The target is the N-terminal domain of a release factor glutamine methyltransferase from Prevotella sp., possibly one domain of a longer protein. Enzymes of this family methylate a glutamine in the release factors that end protein synthesis.

Target sequence: MKYETLWHRLTGIYDTDEAKAIVRWMLDVRFGLSLTDIVCGKIDEMSETEQSELEAMMQRLEKAEPVQYVVGIAEFCGRTFHVEPGVLIPRPETGELCRWIVESIAVGTGAGV

The structures and binding changes reported here are computational: they are what a model predicts, not what was measured in an experiment.

The binder is a 66-residue minibinder, and its starting sequence is as follows.

Starting binder: PGFWDERIAIVERLEKEPGLSPKIRREMPIIKAEFRKLKAAGSDDEDDYDTSRELIRDLIAAIRNQ

In silico complex, binder last:
């Protein structure tokens, strides 16, 4: 399983930079893999259980489930929270916390120069 | 010098930055070793090129923000 294959699978729904950001965030926060770890082939060192979990998460993302619910983690103002289906993700217009989330996603897609 | 030699040279130049954090300093030999493996394998895969550019950008940003 390769990083590039993973984000290529999402480009039907997300643009390239957004697909990369989603996959990198998921690998980092859920499986503890940095981009350096990915380049060194650490995805292949994941257990069969972890690779099955990653595949299941990828299939949910391909069905356009919100990234925060698939990963089960959200970040607000530098803090990490577990999220589940039915937990509200704040709308962009509910203050600077929501703007921060939207800007973090947009910056991840635009910072690739 | 080819593509991978250029990637290695960029990392070597970044290693000379003053005040590198211990975390960043430890990653640089790891990144260079991987680029050397890709060079030895003769990789000309555009995904490998693209991901190496992404990694270098992240490294530069981490140095600037430390």
């Amino acid at each position: 399983m390769k990083y590039e294959t993973l984000w290529h699978r999402l480009t039907g729904i997300y643009d390239t930079d957004e697909a990369k950001a989603i996959v990198r965030w998921m690998l980092d926060v859920r499986f503890g893999l940095s981009l350096t770890d990915i380049v060194c082939g650490k995805i292949d060192e994941m257990s069969e259980t972890e690779q099955s979990e990653l595949e299941a998460m990828m299939q949910r993302l391909e069905k356009a489930e919100p990234v925060q619910y698939v990963v089960g983690i959200a970040e607000f103002c530098g803090r990490t929270f577990h999220v589940e289906p039915g937990v509200l993700i704040p709308r962009p217009e509910t203050g600077e916390l929501c703007r921060w989330i939207v800007e973090s996603i947009a910056v991840g897609t635009g910072a690739g120069v | 010098p080819g593509f991978w030699d250029e990637r290695i040279a960029i990392v070597e130049r970044l290693e000379k930055e003053p005040g590198l954090s211990p975390k960043i300093r430890r990653e640089m030999p790891i990144i260079k070793a991987e680029f050397r493996k890709l060079k030895a394998a003769g990789s000309d895969d555009e995904d490998d090129y693209d991901t190496s550019r992404e990694l270098i950008r992240d490294l530069i940003a981490a140095i600037r923000n430390q």

The site on the target is mostly helical. One part, formed by Y3, E4, W7, H8, K20 and R24, is polar and carries charges of both signs. The other, running from S34 to C40, offers the greasy side chains of L35 and V39 beside T36 and D37. The binder addresses both with its second and third helices. In the starting design, D50 pairs with target K20, E54 and D58 pair with target R24, and L55 sits against target L35 and V39.

Each step tests one substitution on the working design, meaning the best design so far.

Step 1: L55W

Our calculations indicate that L55W strongly disfavors complex formation with the target, so the working design is unchanged. L55, on helix 3, nestles against target L35 and V39. With W55 the model no longer settles on a confident placement of the binder. A likely reason is size: tryptophan is much bulkier than leucine and may not fit the same space.

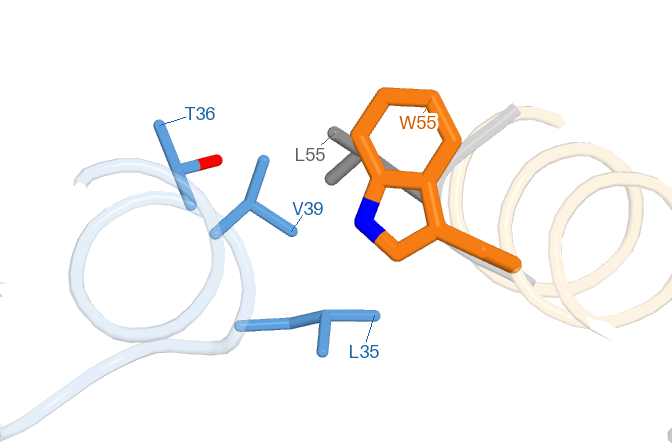
L55W laid onto the earlier pose, with the old side chain gray, the new one orange and target residues L35, T36 and V39 blue. Here and below, any dashes link polar atoms that lie close in one sampled model; a bond that most other predictions lack is treated as absent in the text.

Step 2: L55A

So, the L55A variant versus the working design: the variant is predicted to bind far more weakly, and L55 stays. The substitution trims the same side chain that touches target L35 and V39, and again no trustworthy pose emerges. Alanine probably leaves too little greasy surface to cover these two residues.

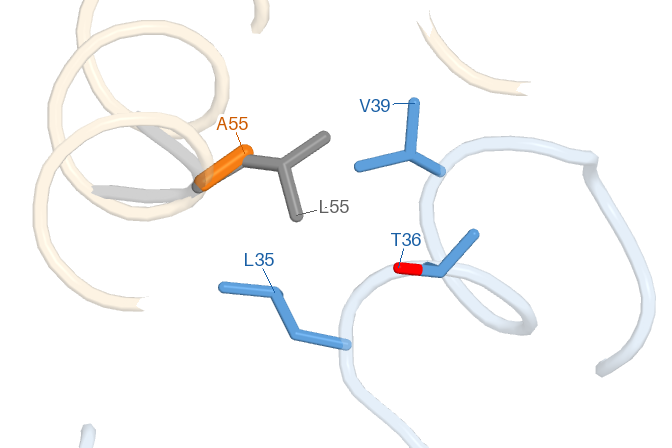
L55A laid onto the earlier pose, near target residues L35, T36 and V39.

Step 3: T51A

It is T51A that is being evaluated, and the resulting binder is predicted to be much looser than the working design, which is kept. T51, one helical turn before L55, rests against target Y3 and hydrogen-bonds to target E4. The model cannot place the A51 variant with confidence. Alanine has no hydroxyl, so the loss of that hydrogen bond is a plausible cause.

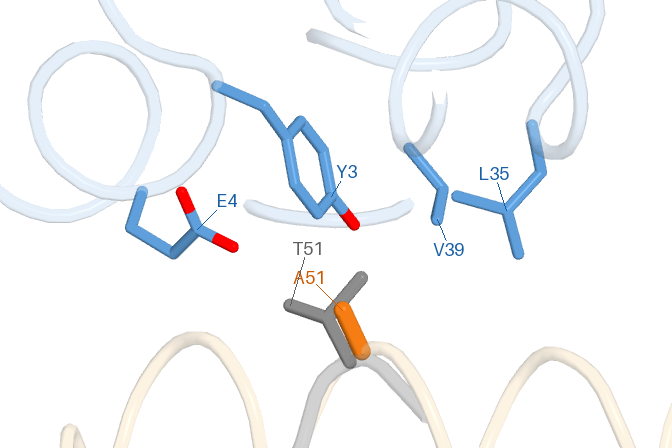
T51A laid onto the earlier pose, near target residues Y3, E4, L35 and V39.

Step 4: E54D

Our calculations indicate that E54D strongly disfavors complex formation with the target, and the working design stands. E54 does several jobs on helix 3: it hydrogen-bonds to target Y3, forms a salt bridge with target R24 and touches target L35. Aspartate keeps the negative charge but is shorter, and the predicted complex loses its definition. Reach, as well as charge, seems to matter here.

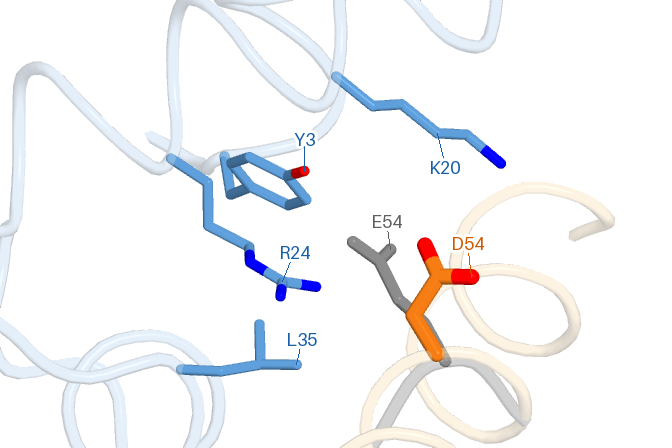
E54D, shown with target residues Y3, K20, R24 and L35.

Step 5: D48A

So, the D48A variant versus the working design: the variant is predicted to bind much more weakly and is not carried forward. D48, on helix 3, lies near target E4, a pairing of like charges that should be mildly unfavorable, so removing the charge might look helpful. Instead the model loses confidence in the pose. The contacts do not explain this result.

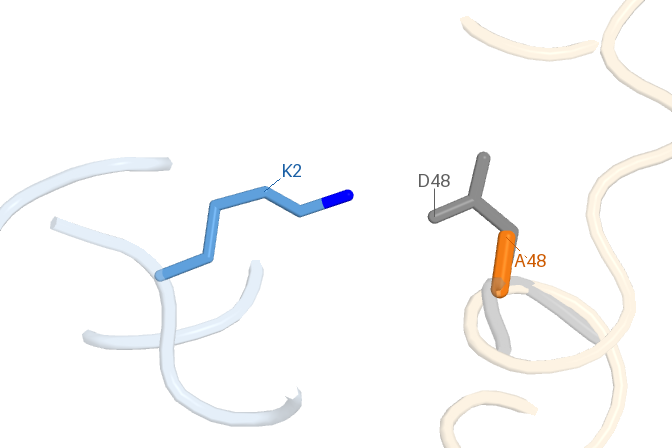
D48A laid onto the earlier pose, with target residue K2 drawn.

Step 6: I30Y

It is I30Y that is being evaluated, and the resulting binder is expected to be far looser than the working design, which remains in place. I30, on helix 2, makes only light contact with target T36 and C40. Once tyrosine takes its place, the binder has no reliably predicted position. The larger, more polar side chain may be hard to accommodate at this spot.

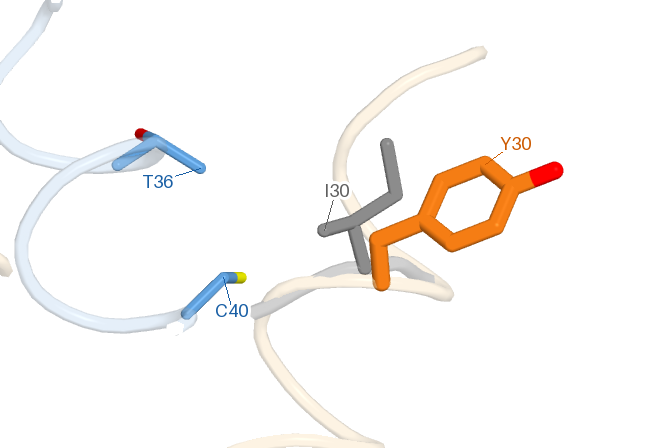
I30Y laid onto the earlier pose, near target residues T36 and C40.

Step 7: E54K

Our calculations indicate that E54K strongly disfavors complex formation with the target, so E54 is retained. This substitution reverses the charge at the position that pairs with target R24 and also contacts target Y3 and L35. No confident complex is predicted. A lysine would face the positive charges of target R24 and nearby K20, so repulsion is a reasonable explanation.

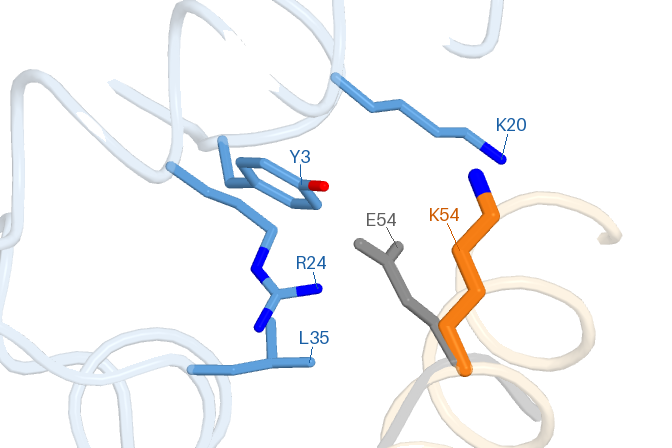
E54K laid onto the earlier pose, near target residues Y3, K20, R24 and L35.

Step 8: E27D

So, the E27D variant versus the working design: the variant is predicted to bind tighter, and it becomes the new working design. E27, on helix 2, only grazes target T36. D27 hydrogen-bonds to T36 and lies closer against it. The shorter acid appears to suit this small polar neighbor better, while the negative charge is unchanged.

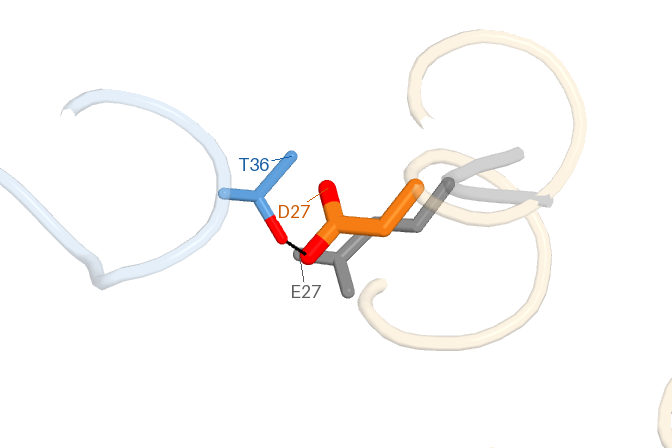
E27D, shown with target residue T36.

Step 9: E54A

It is E54A that is being evaluated, now alongside D27, and the resulting binder is predicted to be much looser than the working design, which is kept. E54 still bridges to target R24, hydrogen-bonds to target Y3 and touches both Y3 and L35. Alanine can supply neither the charge nor the hydrogen bond, which probably accounts for the loss of a dependable pose.

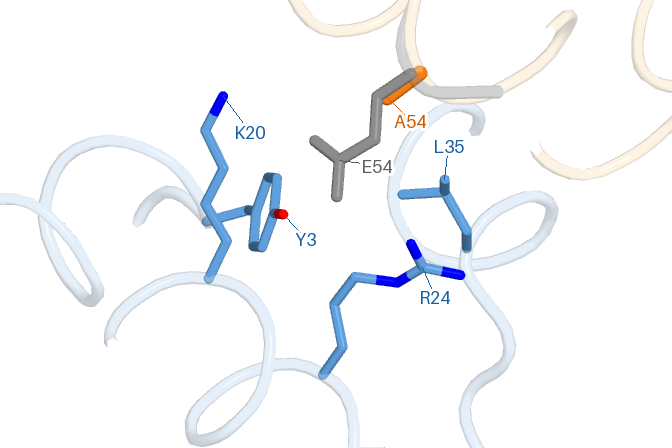
E54A laid onto the earlier pose, near target residues Y3, K20, R24 and L35.

Step 10: A9E

Our calculations indicate that A9E favors complex formation with the target, and the substitution is carried forward. Position 9 is on helix 1 and has no steady contact with the target, either as alanine or as glutamate. The differences appear elsewhere: I30 now rests against target T36, D47 against target W7, and E54 adds a salt bridge with target K20. The effect is therefore indirect, and the contacts do not show how residue 9 produces it.

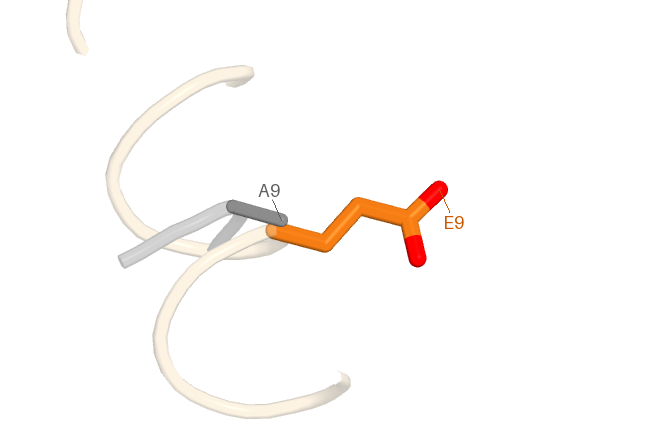
A9E on helix 1, where no target residue is close enough to be drawn.

Step 11: P1Q

So, the P1Q variant versus the working design: the variant is predicted to bind far more weakly, and P1 stays. This residue begins the chain in a loop and has no steady target contact before or after the change. The one visible loss is the contact between I30 and target T36. That seems too small to account for so large a drop, which remains unexplained.

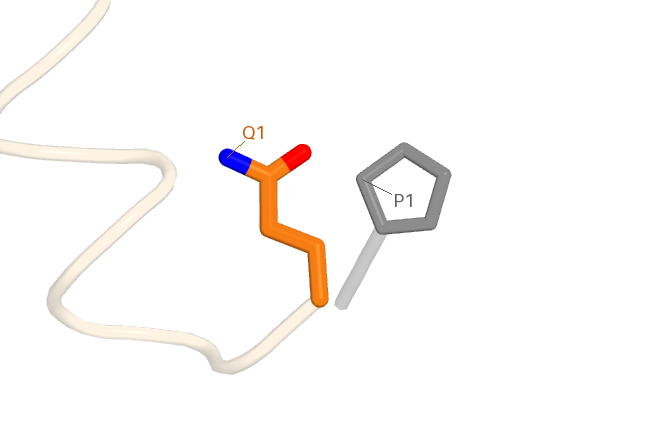
P1Q at the start of the chain, with no target residue close enough to be drawn.

Step 12: L55N

It is L55N that is being evaluated, and the resulting binder is predicted to be much looser than the working design, which does not change. In the current design L55 covers target L35, T36 and V39. Asparagine is closer to leucine in size than tryptophan or alanine is, yet the pose is lost once more. Its polar amide is probably a poor match for L35 and V39.

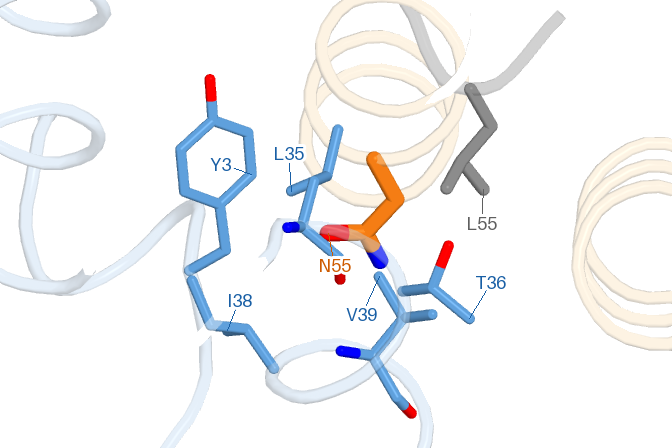
L55N laid onto the earlier pose, near target residues Y3, L35, T36, I38 and V39.

Step 13: D58E

Our calculations indicate that D58E strongly disfavors complex formation with the target, so D58 is kept. D58, one turn beyond E54 on helix 3, forms a salt bridge with target R24. Glutamate carries the same charge on a longer side chain, but the model finds no confident arrangement for it. The extra length may be what this position cannot absorb.

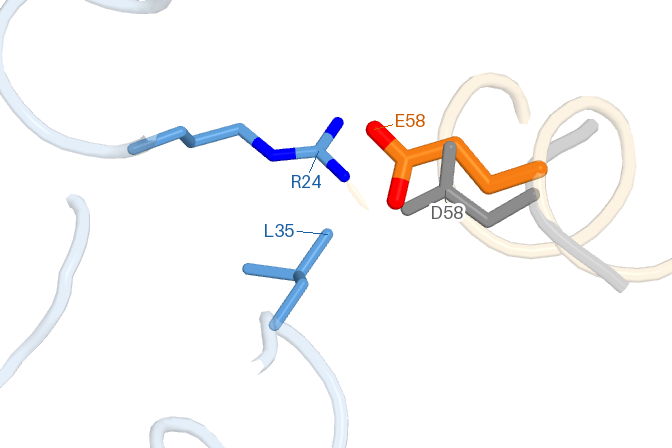
D58E laid onto the earlier pose, near target residues R24 and L35.

Step 14: E34Y

So, the E34Y variant versus the working design: the variant is predicted to bind far tighter, and it becomes the new working design. E34, on helix 2, lies against target V39, and Y34 touches the same residue. The contact partner is unchanged, but the chemistry is not: an aromatic ring is a more natural companion for a valine than a charged carboxylate, which may explain the gain.

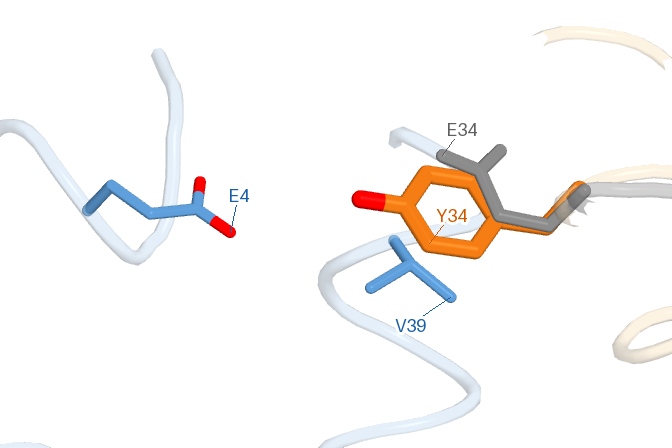
E34Y, shown with target residues E4 and V39.

Step 15: D50V

It is D50V that is being evaluated, and the resulting binder is predicted to be much looser than the working design, which is retained. D50, on helix 3, forms a salt bridge with target K20. Valine has no charge to offer that lysine, and the predicted pose is no longer reliable. Losing the ion pair is the simplest explanation.

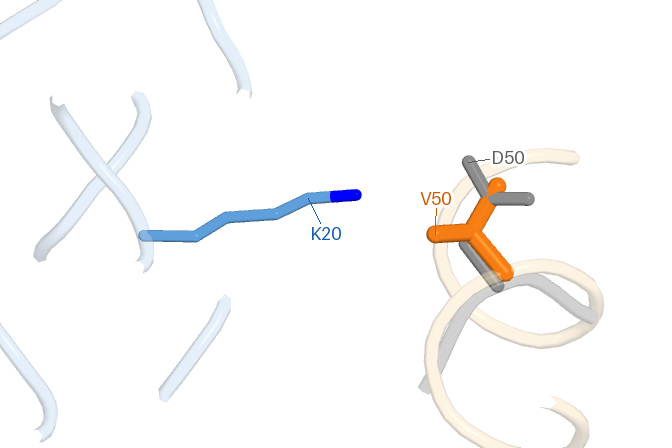
D50V laid onto the earlier pose, near target residue K20.

Step 16: E17R

Our calculations indicate that E17R is roughly neutral toward complex formation with the target, and the working design keeps E17. The residue sits in a loop between helices 1 and 2 and has no steady contact with the target in either form. Even a reversal of charge matters little in the prediction, presumably because the position lies away from the interface.

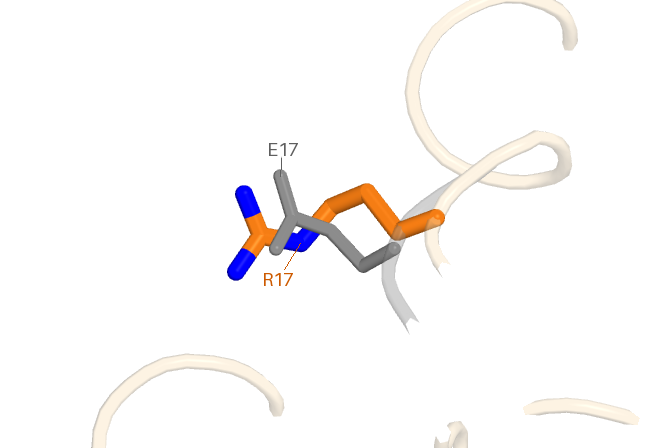
E17R in its loop, with no target residue close enough to be drawn.

Step 17: E54Y

So, the E54Y variant versus the working design: the variant is predicted to bind far more weakly, and E54 remains. Here the new contacts can be read. Y54 lies against target R24 but gives up the salt bridges with target K20 and R24 and the contacts with target Y3 and L35. Around it, the binder's D47 gains a salt bridge with target K20 but loses its hydrogen bond to target H8, T51 shifts from target Y3 to L35, and D50 comes near the like-charged D17 of the target. The lost ion pairs are a likely cause, since tyrosine carries no negative charge to replace them.

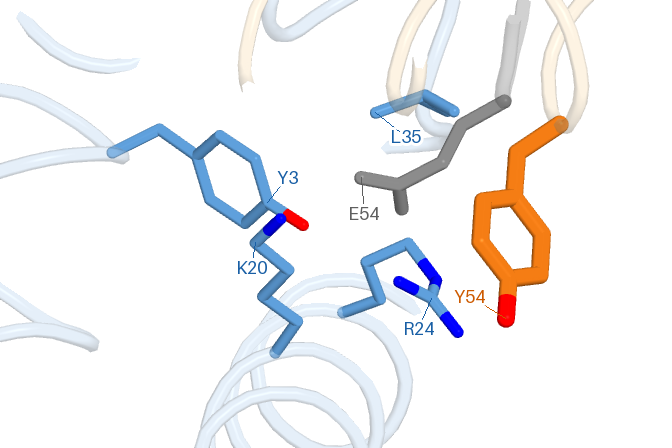
E54Y, shown with target residues Y3, K20, R24 and L35.

Step 18: P18E

It is P18E that is being evaluated, and the resulting binder is predicted to be about as tight as the working design, so P18 is kept. Like its neighbor E17, this loop residue has no steady target contact before or after the substitution. Its distance from the interface probably explains the indifference.

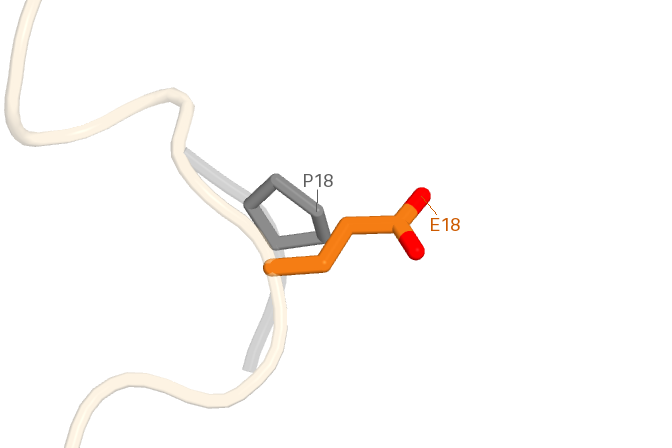
P18E in its loop, with no target residue close enough to be drawn.

Step 19: I60L

Our calculations indicate that I60L is close to neutral toward complex formation with the target, and I60 stays. The residue is on helix 3 but has no steady contact with the target in either form. Isoleucine and leucine are also alike in size and greasiness, so little change is unsurprising.

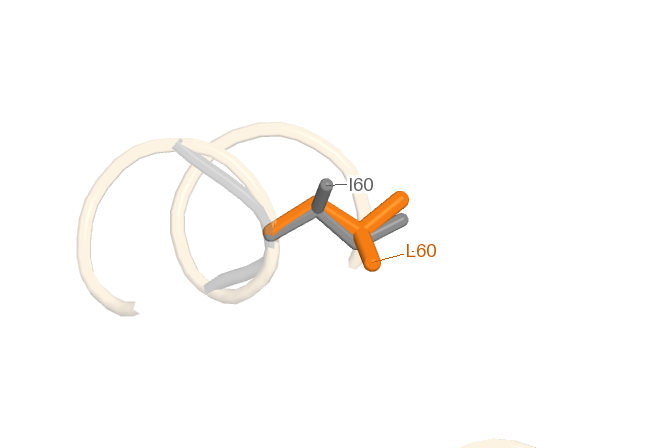
I60L on helix 3, with no target residue close enough to be drawn.

The best design overall

The best design is the one reached at E34Y, which combines E27D, A9E and E34Y. It is predicted to bind far more tightly than the starting design, with a confidently modelled interface.

Final binder: PGFWDERIEIVERLEKEPGLSPKIRRDMPIIKAYFRKLKAAGSDDEDDYDTSRELIRDLIAAIRNQ

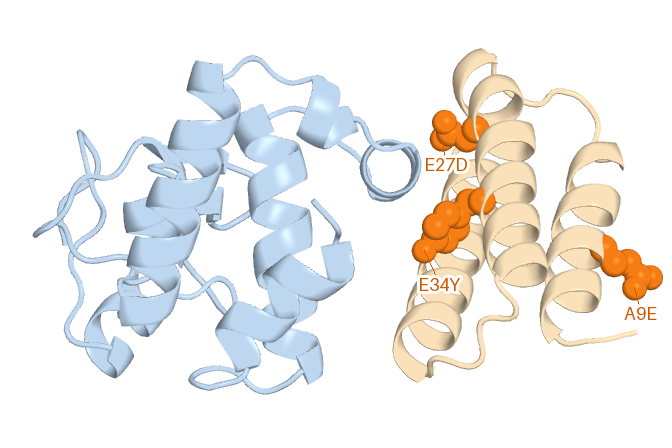
The whole final complex, with the target pale blue, the binder pale orange and the side chains at positions 9, 27 and 34 as orange spheres.

What this target wants from a binder

The predictions favor a third helix that presents acids to the target's basic residues. E54 is the most thoroughly tested: a shorter acid, a lysine, an alanine and a tyrosine are all predicted to be far worse. It seems to need both negative charge and glutamate's length to serve target K20, R24 and Y3. D58 favors the shorter acid opposite R24, and D50 should keep its charge for K20, although only valine was tried there.

Beside these acids, L55 should stay a mid-sized greasy residue against target L35, T36 and V39; larger, smaller and polar replacements all fail in the model. T51 is best left able to hydrogen-bond to target E4. D48 should also stay, though the reason is unclear.

On the second helix, the predictions favor an aromatic residue at 34 against target V39, a short acid at 27 beside T36, and isoleucine rather than tyrosine at 30. Away from the interface, A9E is predicted to help and P1Q to hurt for reasons the contacts do not reveal, while positions 17, 18 and 60 tolerate the single changes tried. The main things to avoid are removing or reversing the charges that face K20 and R24, and altering the leucine that covers L35 and V39.